# Side chains and strand edges: a minibinder for an M48 peptidase

An exposed β-strand offers backbone hydrogen bonds to almost any strand that lines up with it. The harder problem is to choose side chains that suit the nonpolar and charged groups around it. The target here, an M48 family peptidase from Planctomycetota, posed that problem for a 65-residue minibinder. All structures and outcomes below were computed, and none was checked by experiment.

Target sequence: MRETIATWLGSFALDPVLRTHAVEVFTALPEPVRRDLMDDPAFVICDIAAGPDALAEVPVGLPQPGRGARSVALKRTLIRRPAAFVRWVIAHELAHAHLRNEGREPGEDPERAADALAAEWGYPRP

Starting binder: RRRRGRMITIKVSLNEKILRKAARKLKKAGVKWFTLHINDDDDDESITIYIDAETGEVEIVKEEQ

Computed backbone of the complex, before any changes:
Amino acid sequence: MRETIATWLGSFALDPVLRTHAVEVFTALPEPVRRDLMDDPAFVICDIAAGPDALAEVPVGLPQPGRGARSVALKRTLIRRPAAFVRWVIAHELAHAHLRNEGREPGEDPERAADALAAEWGYPRP
Amino acid sequence: RRRRGRMITIKVSLNEKILRKAARKLKKAGVKWFTLHINDDDDDESITIYIDAETGEVEIVKEEQ
Repeated sequence: MRETIATWLGSFALDPVLRTHAVEVFTALPEPVRRDLMDDPAFVICDIAAGPDALAEVPVGLPQPGRGARSVALKRTLIRRPAAFVRWVIAHELAHAHLRNEGREPGEDPERAADALAAEWGYPRP
Repeated sequence: RRRRGRMITIKVSLNEKILRKAARKLKKAGVKWFTLHINDDDDDESITIYIDAETGEVEIVKEEQ
């Protein structure tokens, strides 16, 4: 399981430190959530040097016909933060990706929903 | 050789003109809609960018984390 996850994450343009944390988070996910993300050819995770206040180039995976794509971008500056914070951020972003499975995230407070889901996975907001 | 499916690259910023150009590239590639979630740990914000490639509509949502 962990080796399969690590191999899969190695296919993305992701800083090695961020990839190590992402392997831990994906390993901890419930199986249905892990399948939702890893089996989606249109899910991508990457790093970026700065947020979209500047111009960023973001990869987009091509979906099955008639479907959409979802990408998660992690700011590279995260590598300087404590491991628990970095893993929470990754889990939080994966929660957003999972909740927007068919487009927009449902509900009135997507941020609170993402926090609750990440906490359920073992990554409470530090 | 990569083991991933095919990918394209789009340019993203908070400038809606740039996002509408990305929407055209997505449409040409057959992508109906696209979402991007970015954690901005410097400002404690979540940024979600939604692109409806079929209509060309774009939306930027900022929320406090």

At the start, the binder's first strand paired with target Ala56, Val58 and Val60, and its second with target Ala69, Ser71 and Ala73. An acidic binder loop met target Lys75 and Arg81. Each mutant was made from the best design so far and compared with it.

## The amino terminus and the paired strands

The change p.Arg3His appeared to have no effect on predicted binding. Neither arginine nor histidine held a steady target contact from this spot in the binder's leading loop.

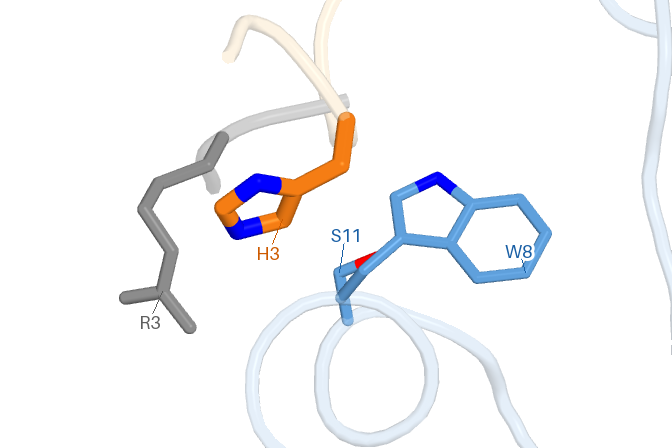
The p.Arg3His site near target Trp8 and Ser11, with the old binder laid onto the new pose, the old side chain gray, the new one orange and target residues blue. These views use one predicted model apiece and draw its polar contacts as dashes; a bond that most other predictions lack is treated as absent in the text.

For the binder carrying p.Arg2Gln/p.Met7Leu, modelled association was on par with the starting design. Binder position 2 had no lasting partner either way. In the first strand, Met7 had rested against target Phe12, Val44 and Val60, whereas the shorter, branched leucine only grazed Val44 and Pro59 through Gly61.

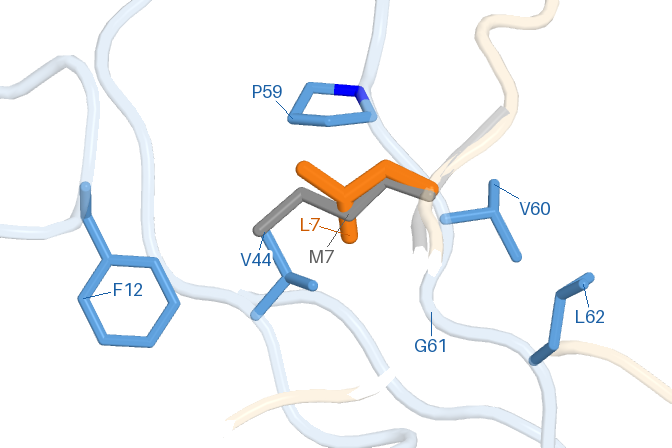
The p.Met7Leu change beside target Phe12, Val44 and Pro59 through Leu62.

With p.Ser13Asp/p.Leu36Lys, the complex was predicted to form far less readily. Binder Ser13 had touched target Leu55, and Leu36, in the second strand, had nestled against target Val58, Ser71 and Val72. The mutant could not be placed reliably, so its contacts were unknown. Burying a charged lysine among valines was a plausible cause, although the aspartate could also have contributed.

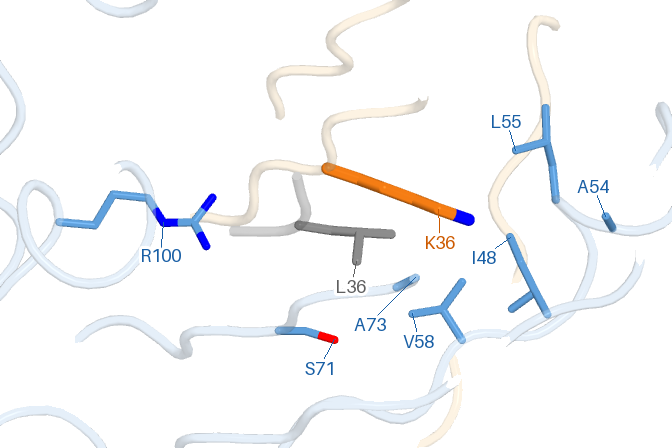
The p.Leu36Lys change amid target residues including Val58, Ser71 and Ala73.

The p.His37Phe mutant's engagement with the target likely intensified, according to the model. Histidine at this second-strand position had hydrogen-bonded to target Glu93 and His96. Phenylalanine kept the backbone bonds to target Ser71 and Ala73 and settled against Val72, His96, Ala97 and Arg100. Burial of a nonpolar ring apparently outweighed the lost polar bonds, which must always compete with water. This change was carried forward.

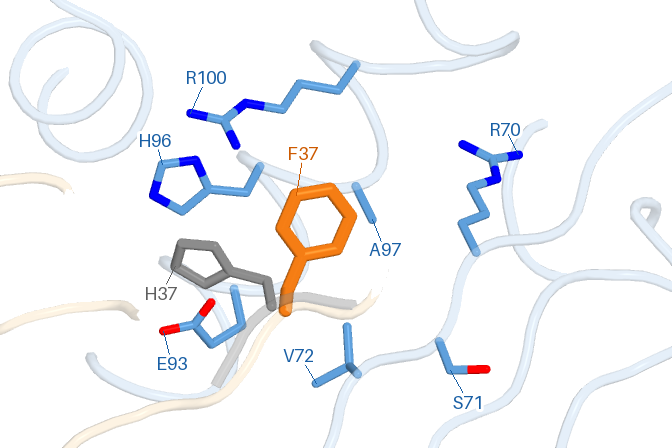
The p.His37Phe change with target Val72, Glu93, His96, Ala97 and Arg100.

Binding was next computed for p.Thr9Ile, which neither helped nor hurt. Threonine in the binder's first strand had leaned on target Glu57. Isoleucine also reached target Pro59, but binder Lys11 lost touch with Glu57.

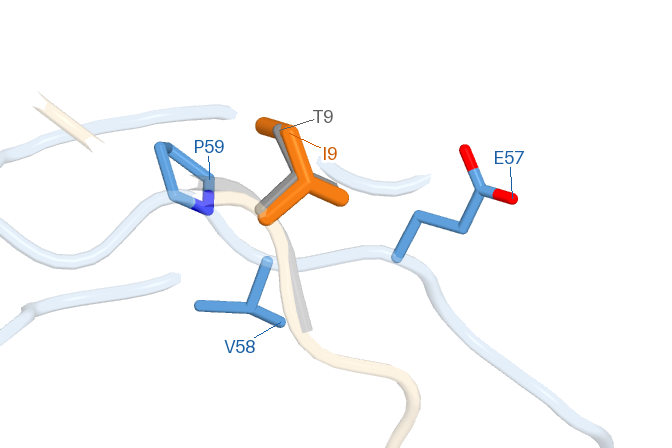
The p.Thr9Ile change opposite target Glu57, Val58 and Pro59.

## Two target glutamates

Adding p.Arg2Leu/p.Glu63Asp was expected to make binding no different. Binder Arg2 had brushed target Asp39, while leucine lay against target Trp8. In the binder's fourth strand, aspartate shortened the side chain at position 63 but still left a negative charge beside target Glu111.

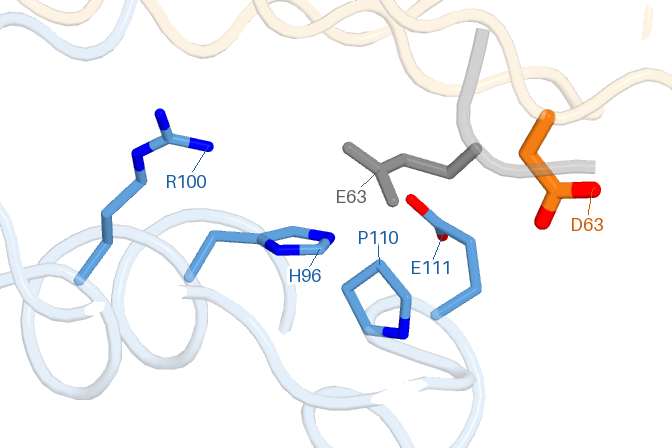
The p.Glu63Asp change near target His96, Arg100, Pro110 and Glu111.

The change p.Glu63Thr appeared to leave predicted binding unaltered. Threonine replaced the like-charge pairing with a hydrogen bond to target Glu111. That looked chemically attractive, so the contacts did not explain the lack of gain.

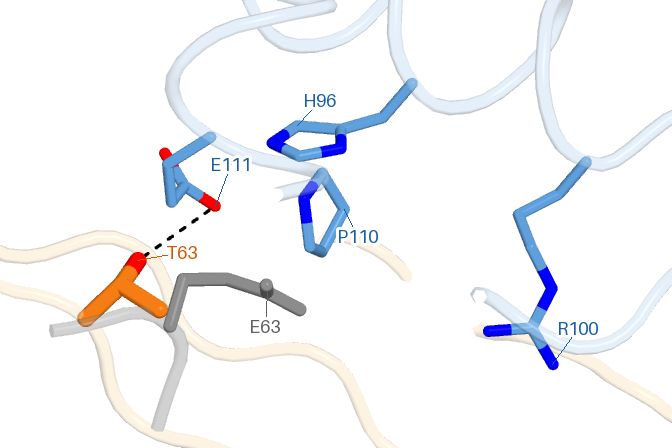
The p.Glu63Thr change near target His96, Arg100, Pro110 and Glu111.

For the binder carrying p.Thr9Arg, computed association roughly matched that of the best design so far. Arginine added a salt bridge to the existing contact with target Glu57, while binder Lys11 again lost that partner. One interaction may simply have replaced another.

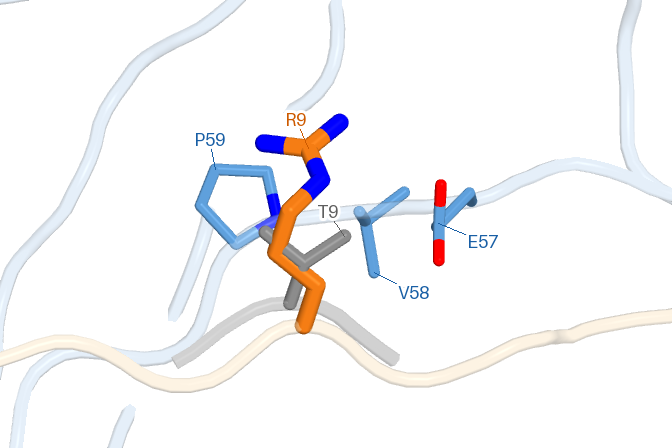
The p.Thr9Arg change opposite target Glu57, Val58 and Pro59.

## The third strand and the target helix

Upon p.Ser46Phe, the complex formed more readily in the prediction. The small serine in the binder's third strand had only skimmed target His92, Glu93, His96 and Glu111. Phenylalanine pressed against target Trp88, Val89, His92 and Glu93, probably filling space along that helix. Binder Asn39 also gained backbone hydrogen bonds to target Lys75 and Glu93. The change joined Phe37 in the best design so far.

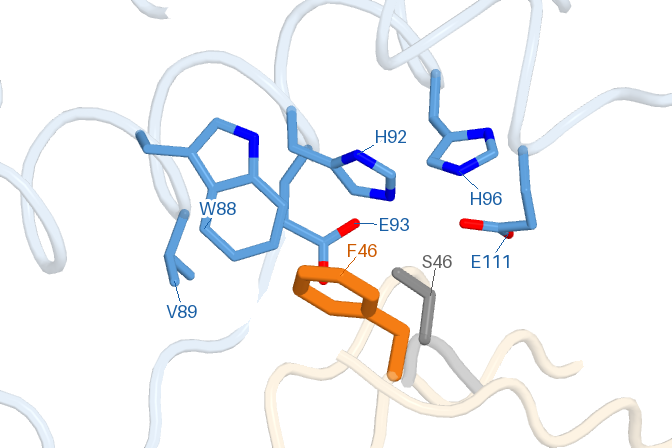
The p.Ser46Phe change with target Trp88, Val89, His92, Glu93, His96 and Glu111.

The p.Phe46Tyr mutant's modelled engagement likely faded. Tyrosine still met target Trp88, His92 and Glu93, but no longer Val89. Binder Asn39 lost its backbone bond to target Lys75, and binder Asp41 lost its salt bridge to target Arg81 while gaining a hydrogen bond to Thr77. The added hydroxyl may have fitted poorly and shifted the neighbouring strand. Phenylalanine stayed.

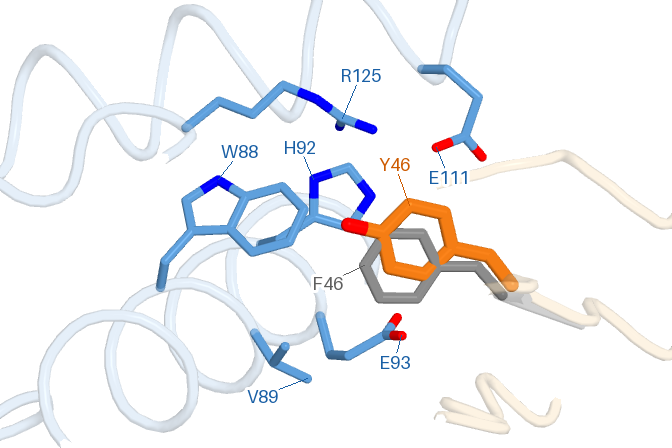
The p.Phe46Tyr change with target Trp88, Val89, His92 and Glu93.

## The margins of the interface

Binding was evaluated for p.Glu63Ala, which brought neither predicted benefit nor harm. Alanine touched target Glu111, as glutamate had. Together with the aspartate and threonine mutants, this suggested that binder position 63 asked little of its side chain.

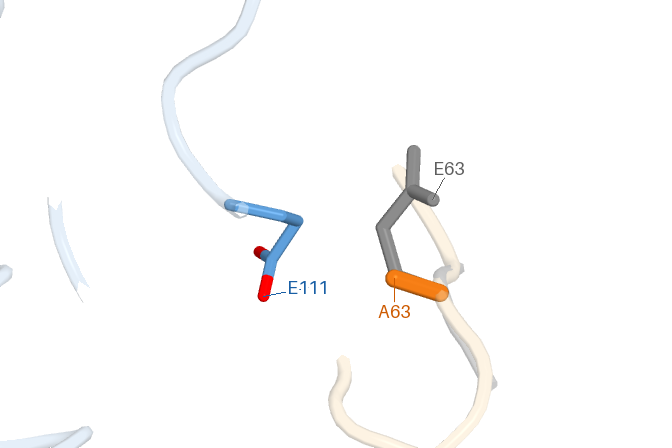
The p.Glu63Ala change beside target Glu111.

Adding p.Trp33Phe/p.Asp40Asn was predicted to leave binding about the same. At one end of the binder's second strand, the smaller ring kept the backbone bond to target Ala69 and touched Gly103 instead of Gly68. At the other, asparagine gave up a salt bridge with target Lys75 but removed a negative charge near target Asp53, effects that may have cancelled.

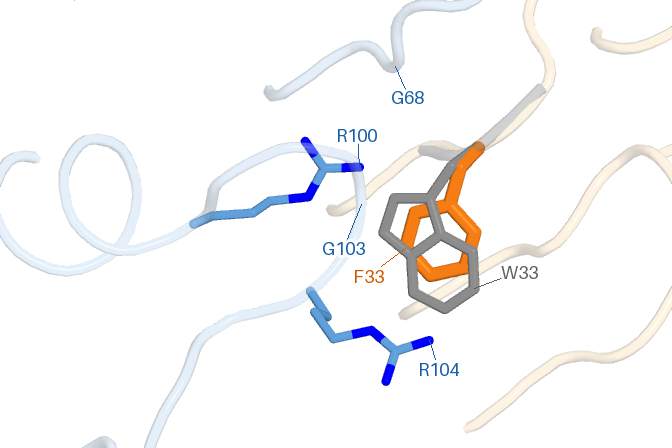
The p.Trp33Phe change near target Gly68, Arg100, Gly103 and Arg104.

The change p.Glu64Phe appeared neutral for computed binding. In the fourth strand, binder Glu64 had made a backbone hydrogen bond to target Arg125, which phenylalanine scarcely reached. The ring seemed to find no surface to cover.

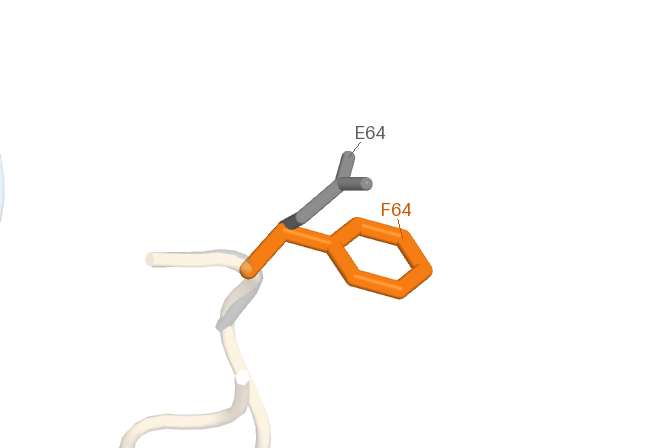
The p.Glu64Phe change, with no target residue close enough to be drawn.

## The second strand and the target's connecting loop

For the binder carrying p.Gly30Gln/p.Thr35Ile, predicted association was favored over the best design so far. In a binder loop, Gln30 retained glycine's backbone bond to target Gly66 and added contact with Pro65. Binder Ile35 preserved strand pairing with target Ala69 and Ser71 and now lay against Arg100. Isoleucine suits β-strands and can cover the hydrocarbon part of an arginine, but neither change was tried alone, so the credit could not be divided. Both were kept.

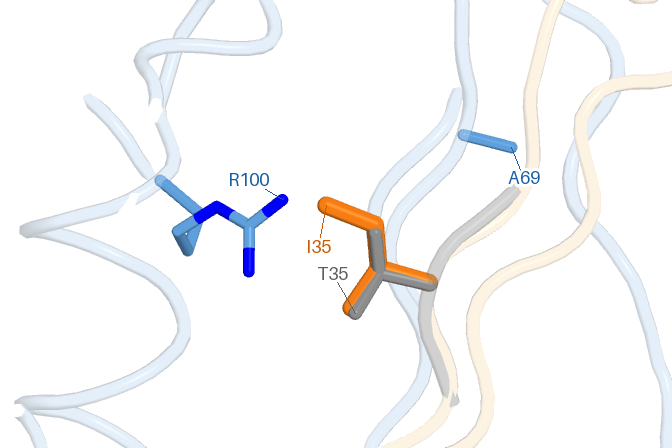
The p.Thr35Ile change with target Ala69 and Arg100.

Upon p.Arg6Phe, the modelled complex formed about as readily. This binder loop residue kept its backbone bond to target Leu62 but no longer rested against it, suggesting that the extra contact mattered little.

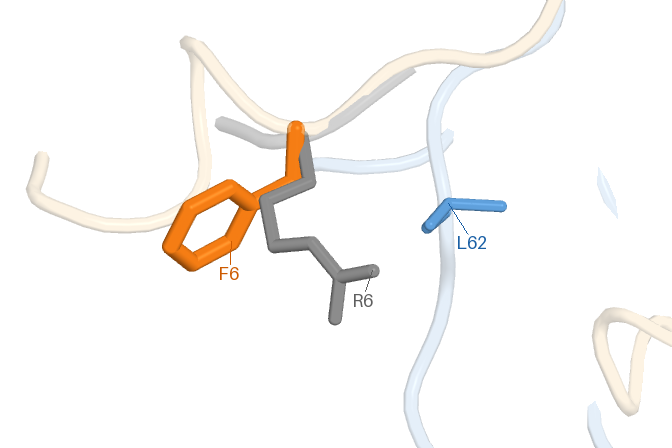
The p.Arg6Phe change beside target Leu62.

The p.Ile35Trp/p.Asn39Tyr mutant's predicted engagement likely remained steady. Tryptophan met the same target residues as isoleucine. Tyrosine, further along the second strand, kept asparagine's backbone bonds and its contact with target Val89, and also reached Leu78 and Phe85. Contacts elsewhere were both gained and lost, leaving no clear explanation for why the added bulk brought nothing. Neither change was retained.

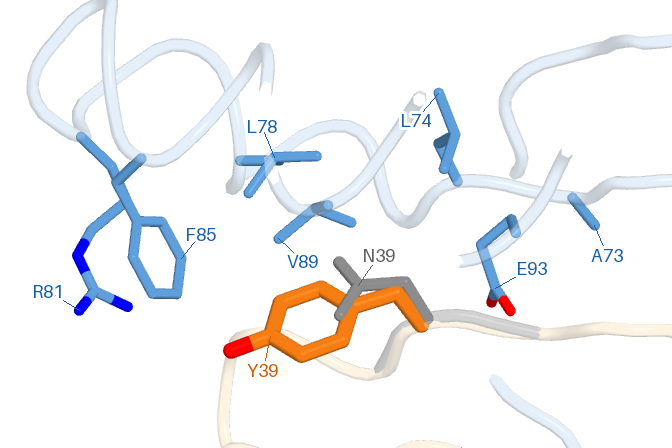
The p.Asn39Tyr change among target residues including Leu78, Phe85, Val89 and Glu93.

## The whole interface

The best design overall carried p.Gly30Gln/p.Thr35Ile/p.His37Phe/p.Ser46Phe. It was predicted to bind far better than the starting design, and its interface was modelled with confidence.

Final binder: RRRRGRMITIKVSLNEKILRKAARKLKKAQVKWFILFINDDDDDEFITIYIDAETGEVEIVKEEQ

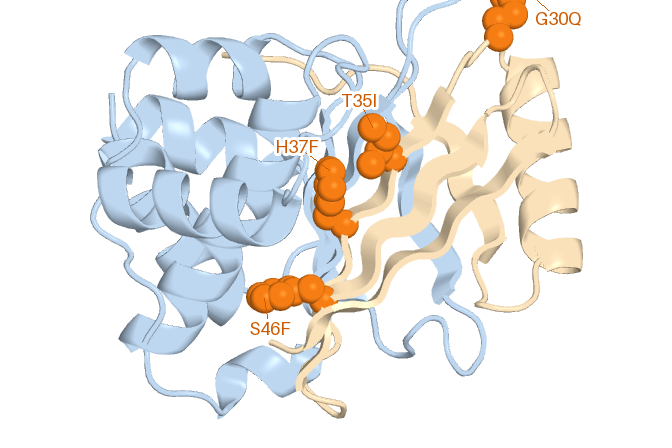
The final complex, with the target pale blue, the binder pale orange and the side chains that differ from the start as orange spheres.

The predictions favored a binder that paired its first two strands with the target and placed nonpolar side chains against the neighbouring helix. Phenylalanine at binder positions 37 and 46 had the clearest support, while Gln30 and Ile35 were favored as a pair. Binder Asp40, Asp41, Asp42 and Asp44 formed salt bridges with target Lys75 or Arg81, although their individual worth was never isolated.

The predictions disfavored tyrosine at binder position 46 and, much more strongly, the combination of Asp13 and Lys36, making a hydrophobic residue at 36 the prudent choice. Binder positions 2, 3, 6, 7, 9, 63 and 64 tolerated the changes tried without benefit. Extra bulk or an additional polar bond was not enough in itself: the clearest predicted gains came where a nonpolar ring fitted the target surface from Trp88 to Arg100.